Designing a minibinder against a PTS EIIA domain

The target is a PTS EIIA type-2 domain-containing protein from Elusimicrobiota.

Target sequence: MSTNEQSKISLGSLITPARVLLAEDYPSKKELISALVQVVCRDYKQLDPADVAAQVLKREEGISTTLDTGLSIPHARLEELTDFAAAVAVLRKPLRETSGNELPIRVMFLFLSPAKPAFFQKHLQILSALAEKFKPEFIEELASLSNAEEVALRLAR

Starting binder: QEEEEEFEEDEKEFYRLLLKAFKAIKKGEDFEELDELYDKIIMKMLKDEKMIKVLNKFLEEQEEN

This is the structural model for those sequences.
């Protein structure tokens, strides 16, 4: 009976320790997005980090992806990608924008998607896994971890 | 008996958004049209936990068909 359940996406398959940023705090949402974009783009020489960050910011300014749990999921679709790429930041102090009506951010999970429509189902499965996993108690657990390897391992469980 | 009567109205709306997006994909419609649908679907999923259950049911039905 249980063998027919839909496969769930493992977030650990998206996040290596090199894709984790642990920080006490961060100055702004824009700077955090740019930092995570640079972390991802290290592996993609054909991507311009400034251009990618601008694309992510444009979408985020249109509709904020920050949830009342403290999870933020900025994203963009890129024609240069053939598979998903992601990076995650865990902040010990919530990031609070001084302007605008933004919710505070504890975790930012940035991901970049291939542009082809065939990837839409996997995009939704990633979002489902994020929403199911990033409850307030999980976010507190992540914030208590000491290094990127611990974070990556916890995302894999 | 109608599927709409078995779900709350907001759940029916979300299911209809999913149907619209997957139909557009099957028709090979423009990437820009999918952007707006993607944003709506993503925001509803992330803002309301019950939509995750609706999504999972929808995806199971797509795999069976």
């Amino acid at each position: 009976m249980s063998t027919n359940e839909q496969s769930k996406i493992s977030l650990g398959s998206l996040i290596t320790p090199a894709r984790v940023l642990l920080a006490e705090d961060y100055p702004s949402k824009k700077e955090l997005i740019s930092a995570l974009v640079q972390v991802v783009c290290r592996d993609y020489k054909q991507l311009d980090p400034a251009d990618v960050a601008a694309q992510v910011l444009k979408r985020e300014e249109g509709i904020s992806t920050t949830l009342d749990t403290g999870l933020s999921i900025p994203h963009a679709r890129l024609e240069e990608l053939t598979d998903f790429a992601a990076a995650v930041a865990v902040l010990r102090k919530p990031l609070r924008e001084t302007s605008g009506n933004e919710l505070p951010i504890r975790v930012m999970f940035l991901f970049l998607s291939p542009a082809k429509p065939a990837f839409f189902q996997k995009h939704l499965q990633i979002l489902s896994a994020l929403a199911e996993k990033f409850k307030p108690e999980f976010i507190e657990e992540l914030a208590s971890l000491s290094n990127a390897e611990e974070v990556a391992l916890r995302l894999a469980r | 008996q109608e599927e709409e009567e078995e779900f709350e109205e907001d759940e029916k709306e979300f299911y209809r958004l999913l149907l619209k997006a997957f139909k557009a994909i099957k028709k090979g419609e423009d990437f820009e049209e999918l952007d707006e649908l993607y944003d709506k679907i993503i925001m509803k999923m992330l803002k309301d936990e019950k939509m995750i259950k609706v999504l999972n049911k929808f995806l199971e039905e797509q795999e069976e068909n």

Every structure and outcome here comes from a prediction model, with nothing measured in an assay.

We begin with I25G, F31H and L46A. According to the structural model, they decrease binding. On the binder's first helix, I25 rests against target P117 and F120, whereas glycine only grazes P117. On the second helix, alanine keeps little of L46's contact with target L67 and I73. Histidine at loop position 31 makes a backbone hydrogen bond to target R77, but the pose shifts, and the lost hydrophobic bulk is a plausible cost. The starting design remains the current lead.

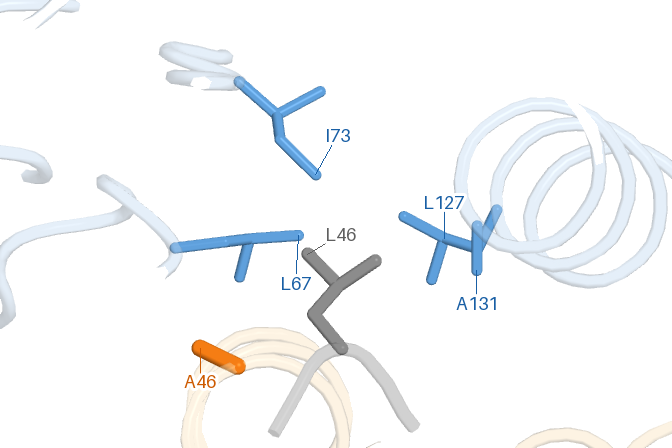
Binder edit L46A near target L67, I73, L127 and A131, with the old side chain gray, the new one orange and target residues blue. Throughout, dashed lines are the polar contacts of just the one model drawn; the text counts only contacts that most of the models share.

Next come I42L and L59V, likely a setback. Leucine at 42, on the second helix, keeps target L127 but trades H123 for H75. On the third helix, the shorter valine loses L59's hold on target Q121 and Q125, and nearby binder N56 loses its hydrogen bond to target E132. Either edit could be responsible.

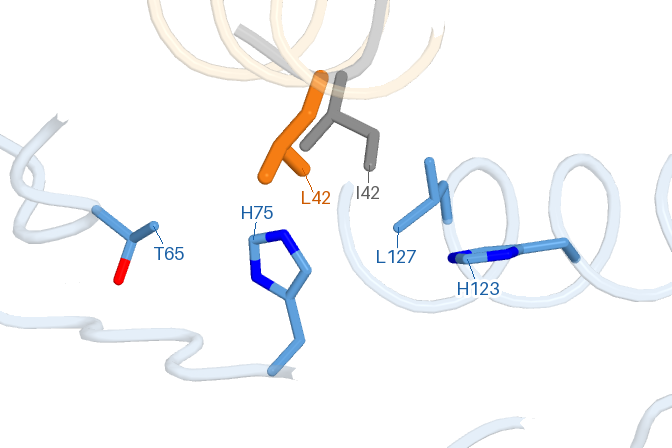
Binder edit I42L beside target T65, H75, H123 and L127.

The binder is now altered by L18H and L59E. Its predicted grip is greatly loosened. Before, L18 on the first helix brushes target L124, and L59 lies against target Q121 and Q125. Afterward, the model cannot place the binder reliably, so we have no new contacts to explain the result.

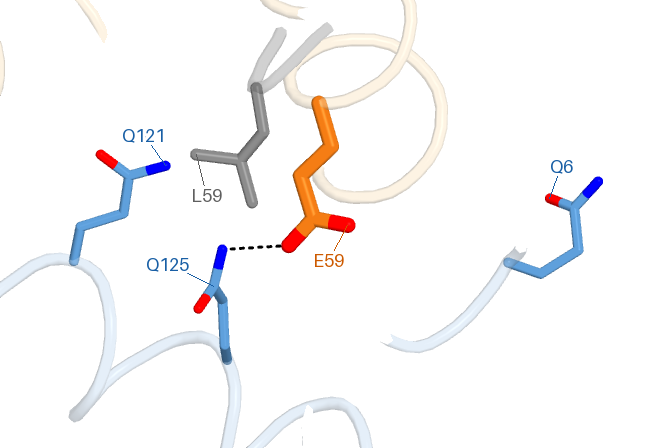
Binder edit L59E with target Q6, Q121 and Q125.

We turn to I25L and F31M, which the model says decrease binding. Leucine meets target P117 and F120 just as isoleucine does. Methionine, though, only skims target R77 and A115, where the flat ring of F31 sits firmly. Binder E49 also loses its salt bridge to target K135. Even conservative swaps may spoil a fit.

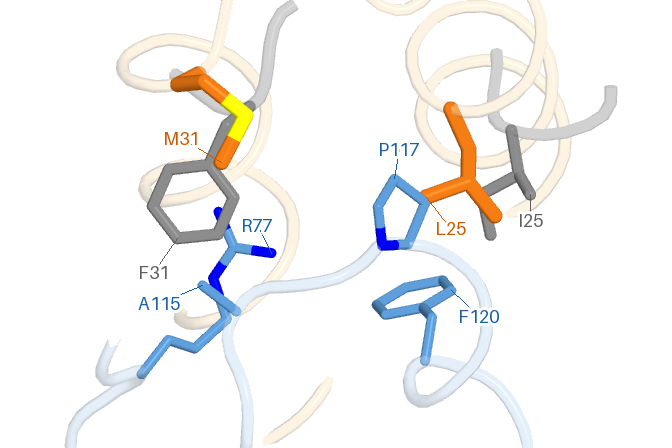
Binder edits I25L and F31M near target R77, A115, P117 and F120.

The combination of Y38V, M43V and E49D is likely a step backward. On the second helix, valine at 38 keeps target F120 but gives up R77, while valine at 43 still meets target I63. On the third helix, aspartate loses E49's salt bridge to target K135. All three side chains are shorter, so reach may be the problem.

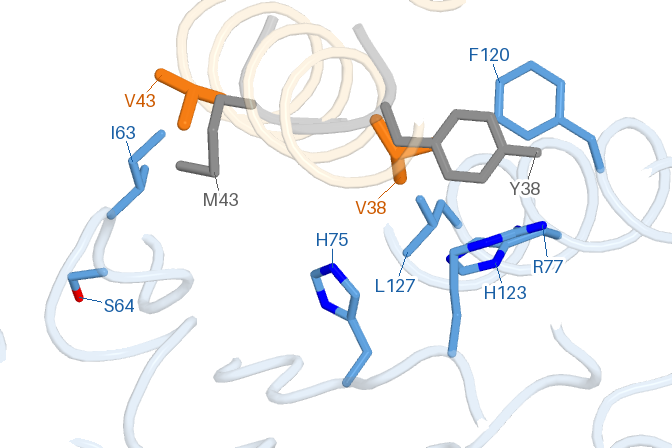
Binder edits Y38V and M43V with target I63, H75, R77 and F120.

This round alters the binder by D35R, L46A and E60Q. Its modelled hold becomes much weaker. D35, on the second helix, forms salt bridges with target R59 and R77. Arginine instead lies along target R59 and hydrogen-bonds to the backbone of K58, bringing positive charge to an already positive patch, which probably hurts. Alanine at 46 keeps target L67 but loses I73, and position 60 has no lasting contact either way.

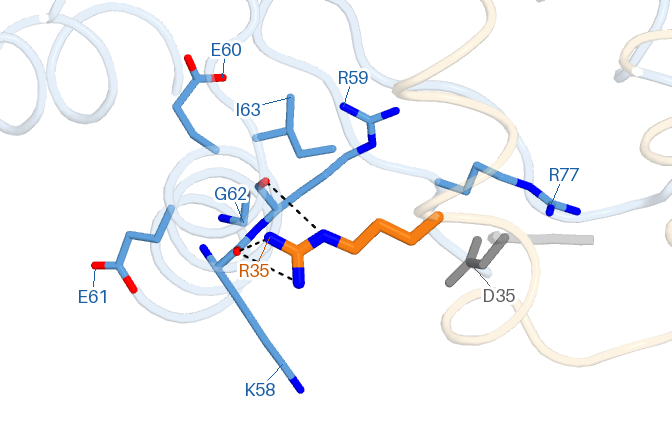
Binder edit D35R near target K58, R59 and R77.

Now take N56S and L59R. According to the model, they leave binding about the same. Serine drops the hydrogen bond to target E132, while the new arginine lies against target L124 and Q125. Elsewhere, binder E32 gains salt bridges to target K58 and R59, and other contacts rearrange. Gains may offset losses, and the current lead stays.

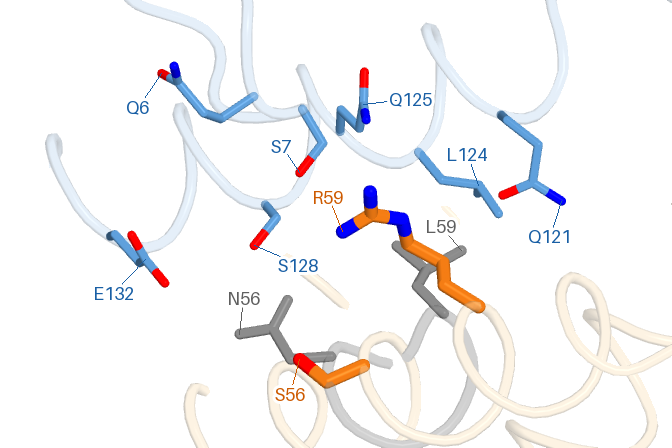
Binder edits L59R and N56S with target Q121, L124, Q125 and E132.

The pair I41Y and M43S is likely a setback. I41, on the second helix, nestles against target F120 and L124, but tyrosine holds neither. Serine at 43 still meets target I63. Binder M45, E49 and I52 lose contacts too, so perhaps the larger, more polar ring fits this hydrophobic spot poorly.

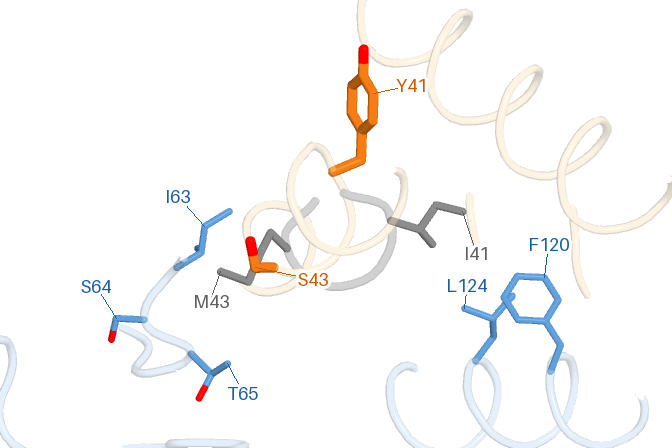
Binder edits M43S and I41Y beside target I63, F120 and L124.

The second helix is altered by D35S, L37I and M43N. The binder's predicted grip is thereby tightened. Asparagine keeps methionine's contact with target I63 and adds a hydrogen bond to target R59. Serine replaces D35's salt bridges with a hydrogen bond to target R77, and position 37 stays without a stable partner. The asparagine may help, though we cannot separate the edits. All three enter the current lead, despite the loss of binder E49's salt bridge.

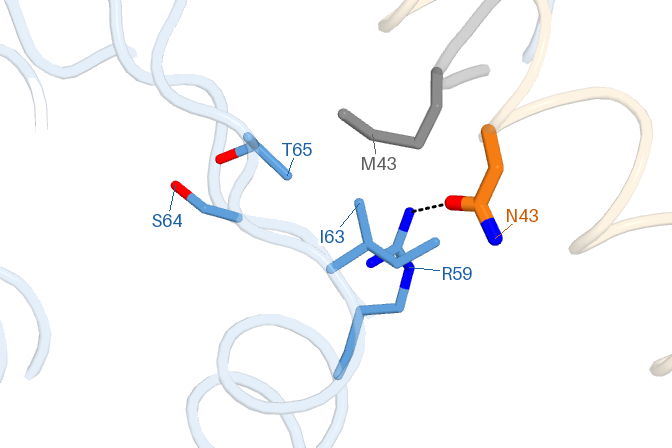
Binder edit M43N near target R59, I63, S64 and T65.

On that background we try L46S and K47R, and the model says binding decreases sharply. In the current lead, L46 rests on target T65, while serine merely brushes S64, T65 and L67. Arginine at 47 meets target I63 more fully than lysine does. That gain apparently cannot make up for a small, polar residue facing this target loop.

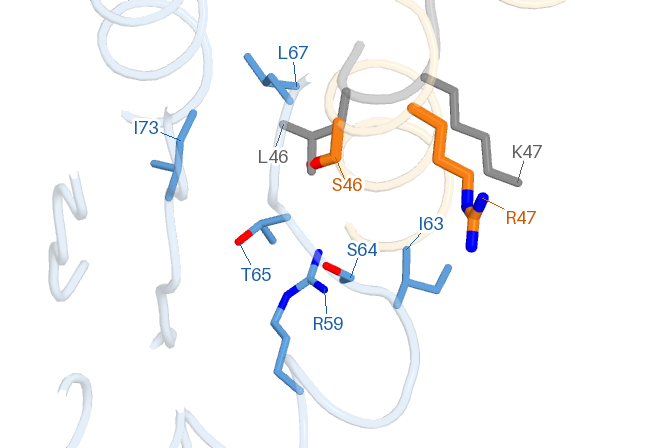
Binder edits L46S and K47R with target I63, S64, T65 and L67.

Together, L34V and L59T are likely a large setback. Position 34, on the second helix, exchanges a faint contact with target P117 for a faint one with R77. Threonine at 59 only grazes target Q121 and Q125, and binder F22 loses target L124. Both new residues branch close to the backbone, which helices tend to disfavor, but the contact changes alone hardly explain so large a drop.

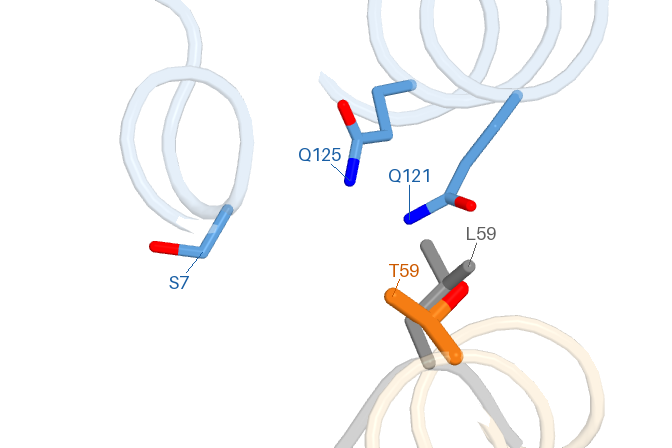
Binder edit L59T beside target S7, Q121 and Q125.

Here the binder is altered by E29D and L46K. Its computed grip loosens considerably. Aspartate in the binder's loop picks up only a light touch on target P117. Lysine leaves L46's partner, target T65, to lie against S64 and hydrogen-bond to its backbone. The pose shifts, and binder Y38 and D39 both lose target R77. A charge at 46 may suit this partly hydrophobic surface badly.

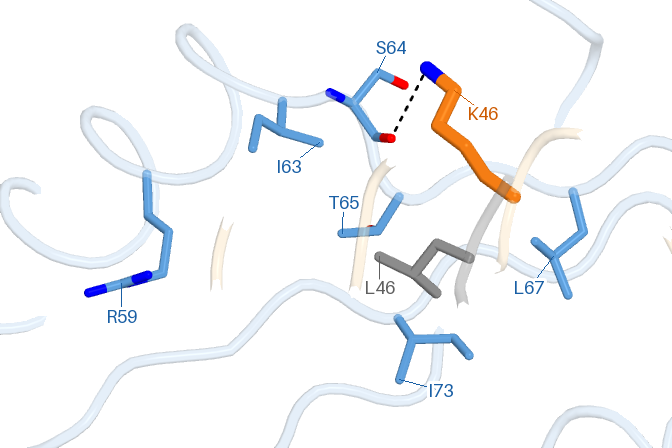
Binder edit L46K near target S64, T65, L67 and I73.

Next are F22W and L46F. According to the model, they decrease binding. Phenylalanine at 46 extends from target T65 to L67, I73, H75 and L127. But on the first helix, tryptophan keeps only target Q121, losing F22's contacts with F120 and L124. Binder I41 and I42 lose contacts as well, and binder E49 nears the like-charged target D68. A bigger ring may fill one site at its neighbors' expense.

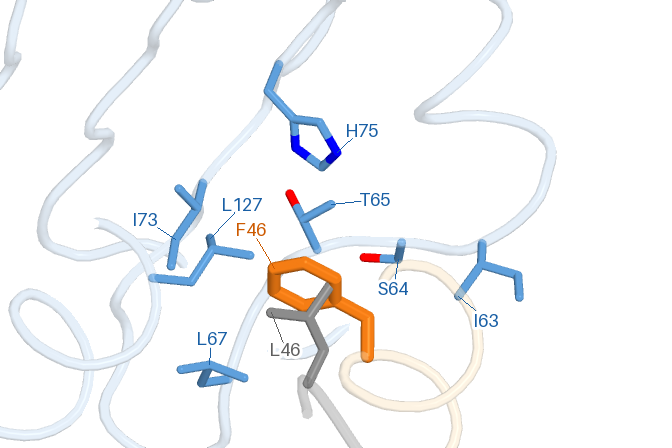
Binder edit L46F with target T65, L67, I73, H75 and L127.

The pair Y38E and L55F is likely an improvement. Tyrosine at 38 leans on target R77, P117 and F120. Glutamate forms a salt bridge with R77 while touching F120 and H123, a sensible match for this positive patch. On the third helix, phenylalanine broadens L55's contact with target L124 to include Q125 and S128. Either could drive the gain, and both join the current lead, although binder F22, I25 and S35 give up some contact.

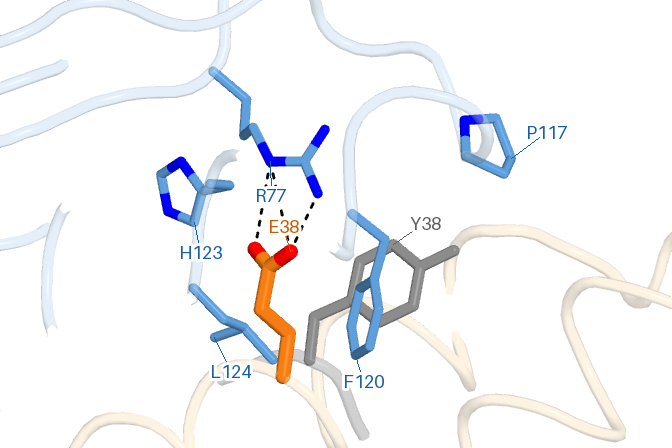
Binder edit Y38E near target R77, P117, F120 and H123.

The binder is then altered by I42D and L46M. Its predicted hold grows tighter. I42 lies against target H75, L124 and L127. Aspartate instead makes a salt bridge to target R59 and hydrogen bonds to H75 and H123, so this seemingly hydrophobic site offers polar partners. Methionine keeps target T65 and exchanges L67 for H75 and L127, perhaps covering surface that isoleucine vacates. Binder F22 regains target L124, and binder I25 regains P117. Both edits are carried forward.

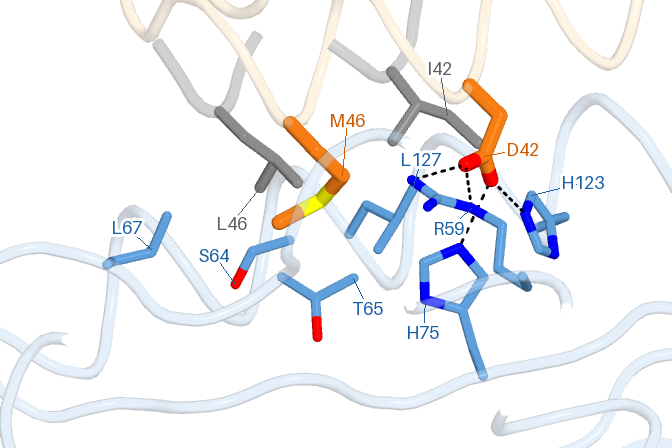
Binder edits L46M and I42D with target R59, T65, H75, H123 and L127.

With F31E and I52V, the model finds binding essentially unaffected. By now, binder position 31 has no persistent contact, with either side chain. On the third helix, valine meets target S128 as isoleucine does. Little changes at the interface, and we keep the current lead.

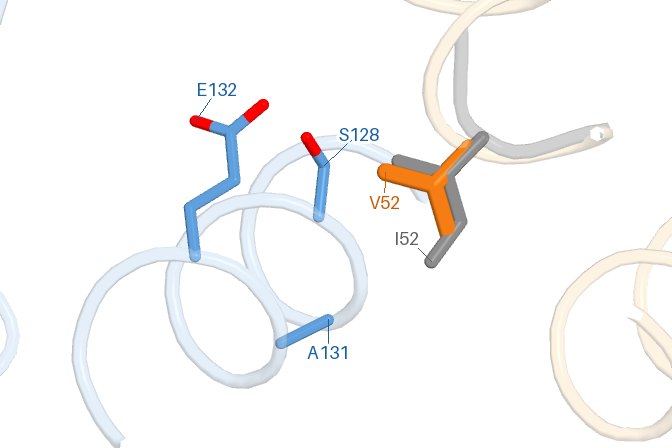
Binder edit I52V beside target S128, A131 and E132.

The edits L59A and E60L are likely a wash. Alanine gives up leucine's contacts with target Q121 and Q125, and position 60 remains unengaged. Those contacts therefore look dispensable on this background, perhaps because binder F55 now also covers target Q125. Neither edit is kept.

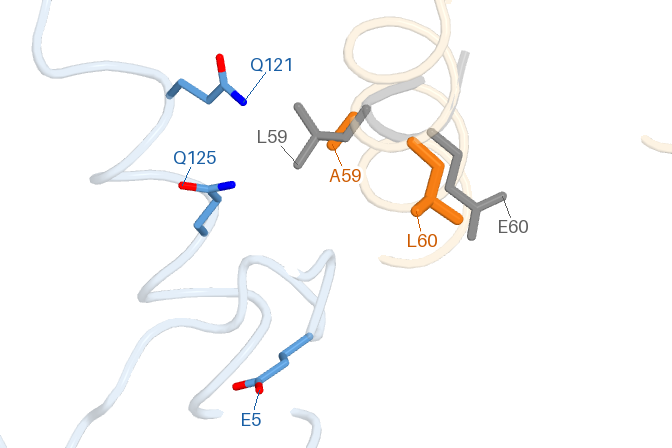
Binder edits L59A and E60L near target E5, Q121 and Q125.

The binder is altered by M45L and L59R. Its modelled grip is much loosened. Leucine at 45, on the second helix, keeps target L124 and adds S128, and arginine preserves L59's partners. Farther away, however, binder D42 switches its salt bridge from target R59 to R77 and loses its close fit against H75. That rearrangement may be the cost. Since L59R is tolerated earlier alongside N56S, we cannot simply blame the arginine.

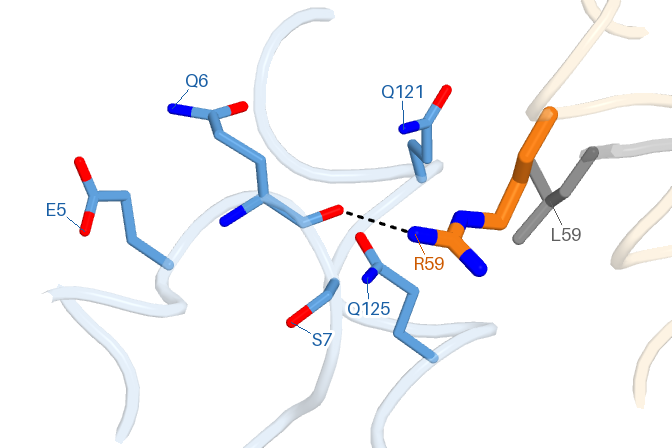
Binder edit L59R with target E5, Q121 and Q125.

The best design overall carries D35S, L37I, Y38E, I42D, M43N, L46M and L55F. It is predicted to bind far better than the start, with a confidently modelled interface.

Final binder: QEEEEEFEEDEKEFYRLLLKAFKAIKKGEDFEELSEIEDKIDNKMMKDEKMIKVFNKFLEEQEEN

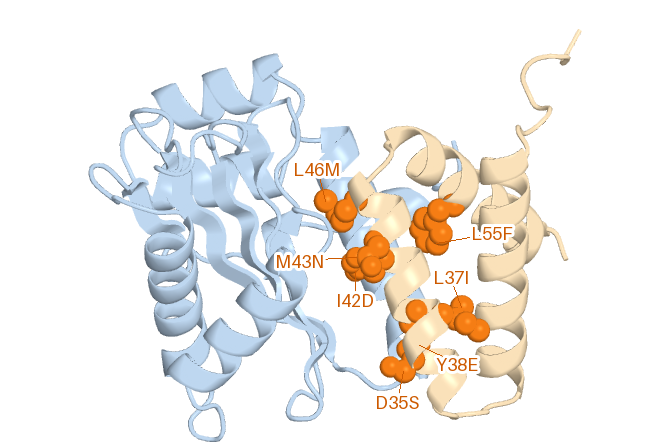
The final complex, with the target pale blue, the binder pale orange and side chains that differ from the start as orange spheres.

So what does this target want? The predictions favor acidic and polar side chains on the binder's second helix, facing the target's arginines and histidines. Binder E38 and D39 pair with target R77, binder D42 with target R59, H75 and H123, and binder N43 with target R59.

Around that polar center, they favor well-fitted hydrophobic residues. Binder F22, I25, I41 and M45 cover the target's P117, F120 and L124 surface, binder F55 spans target L124 to S128, and flexible binder M46 reaches target T65, H75 and L127. Binder positions 31, 52, 59 and 60 tolerate some changes in the final design.

The predictions disfavor designs with arginine at binder position 35, small or charged residues at 46, or bigger rings at 22 and 41. Because every edit arrives with others, these preferences are inferences from combinations.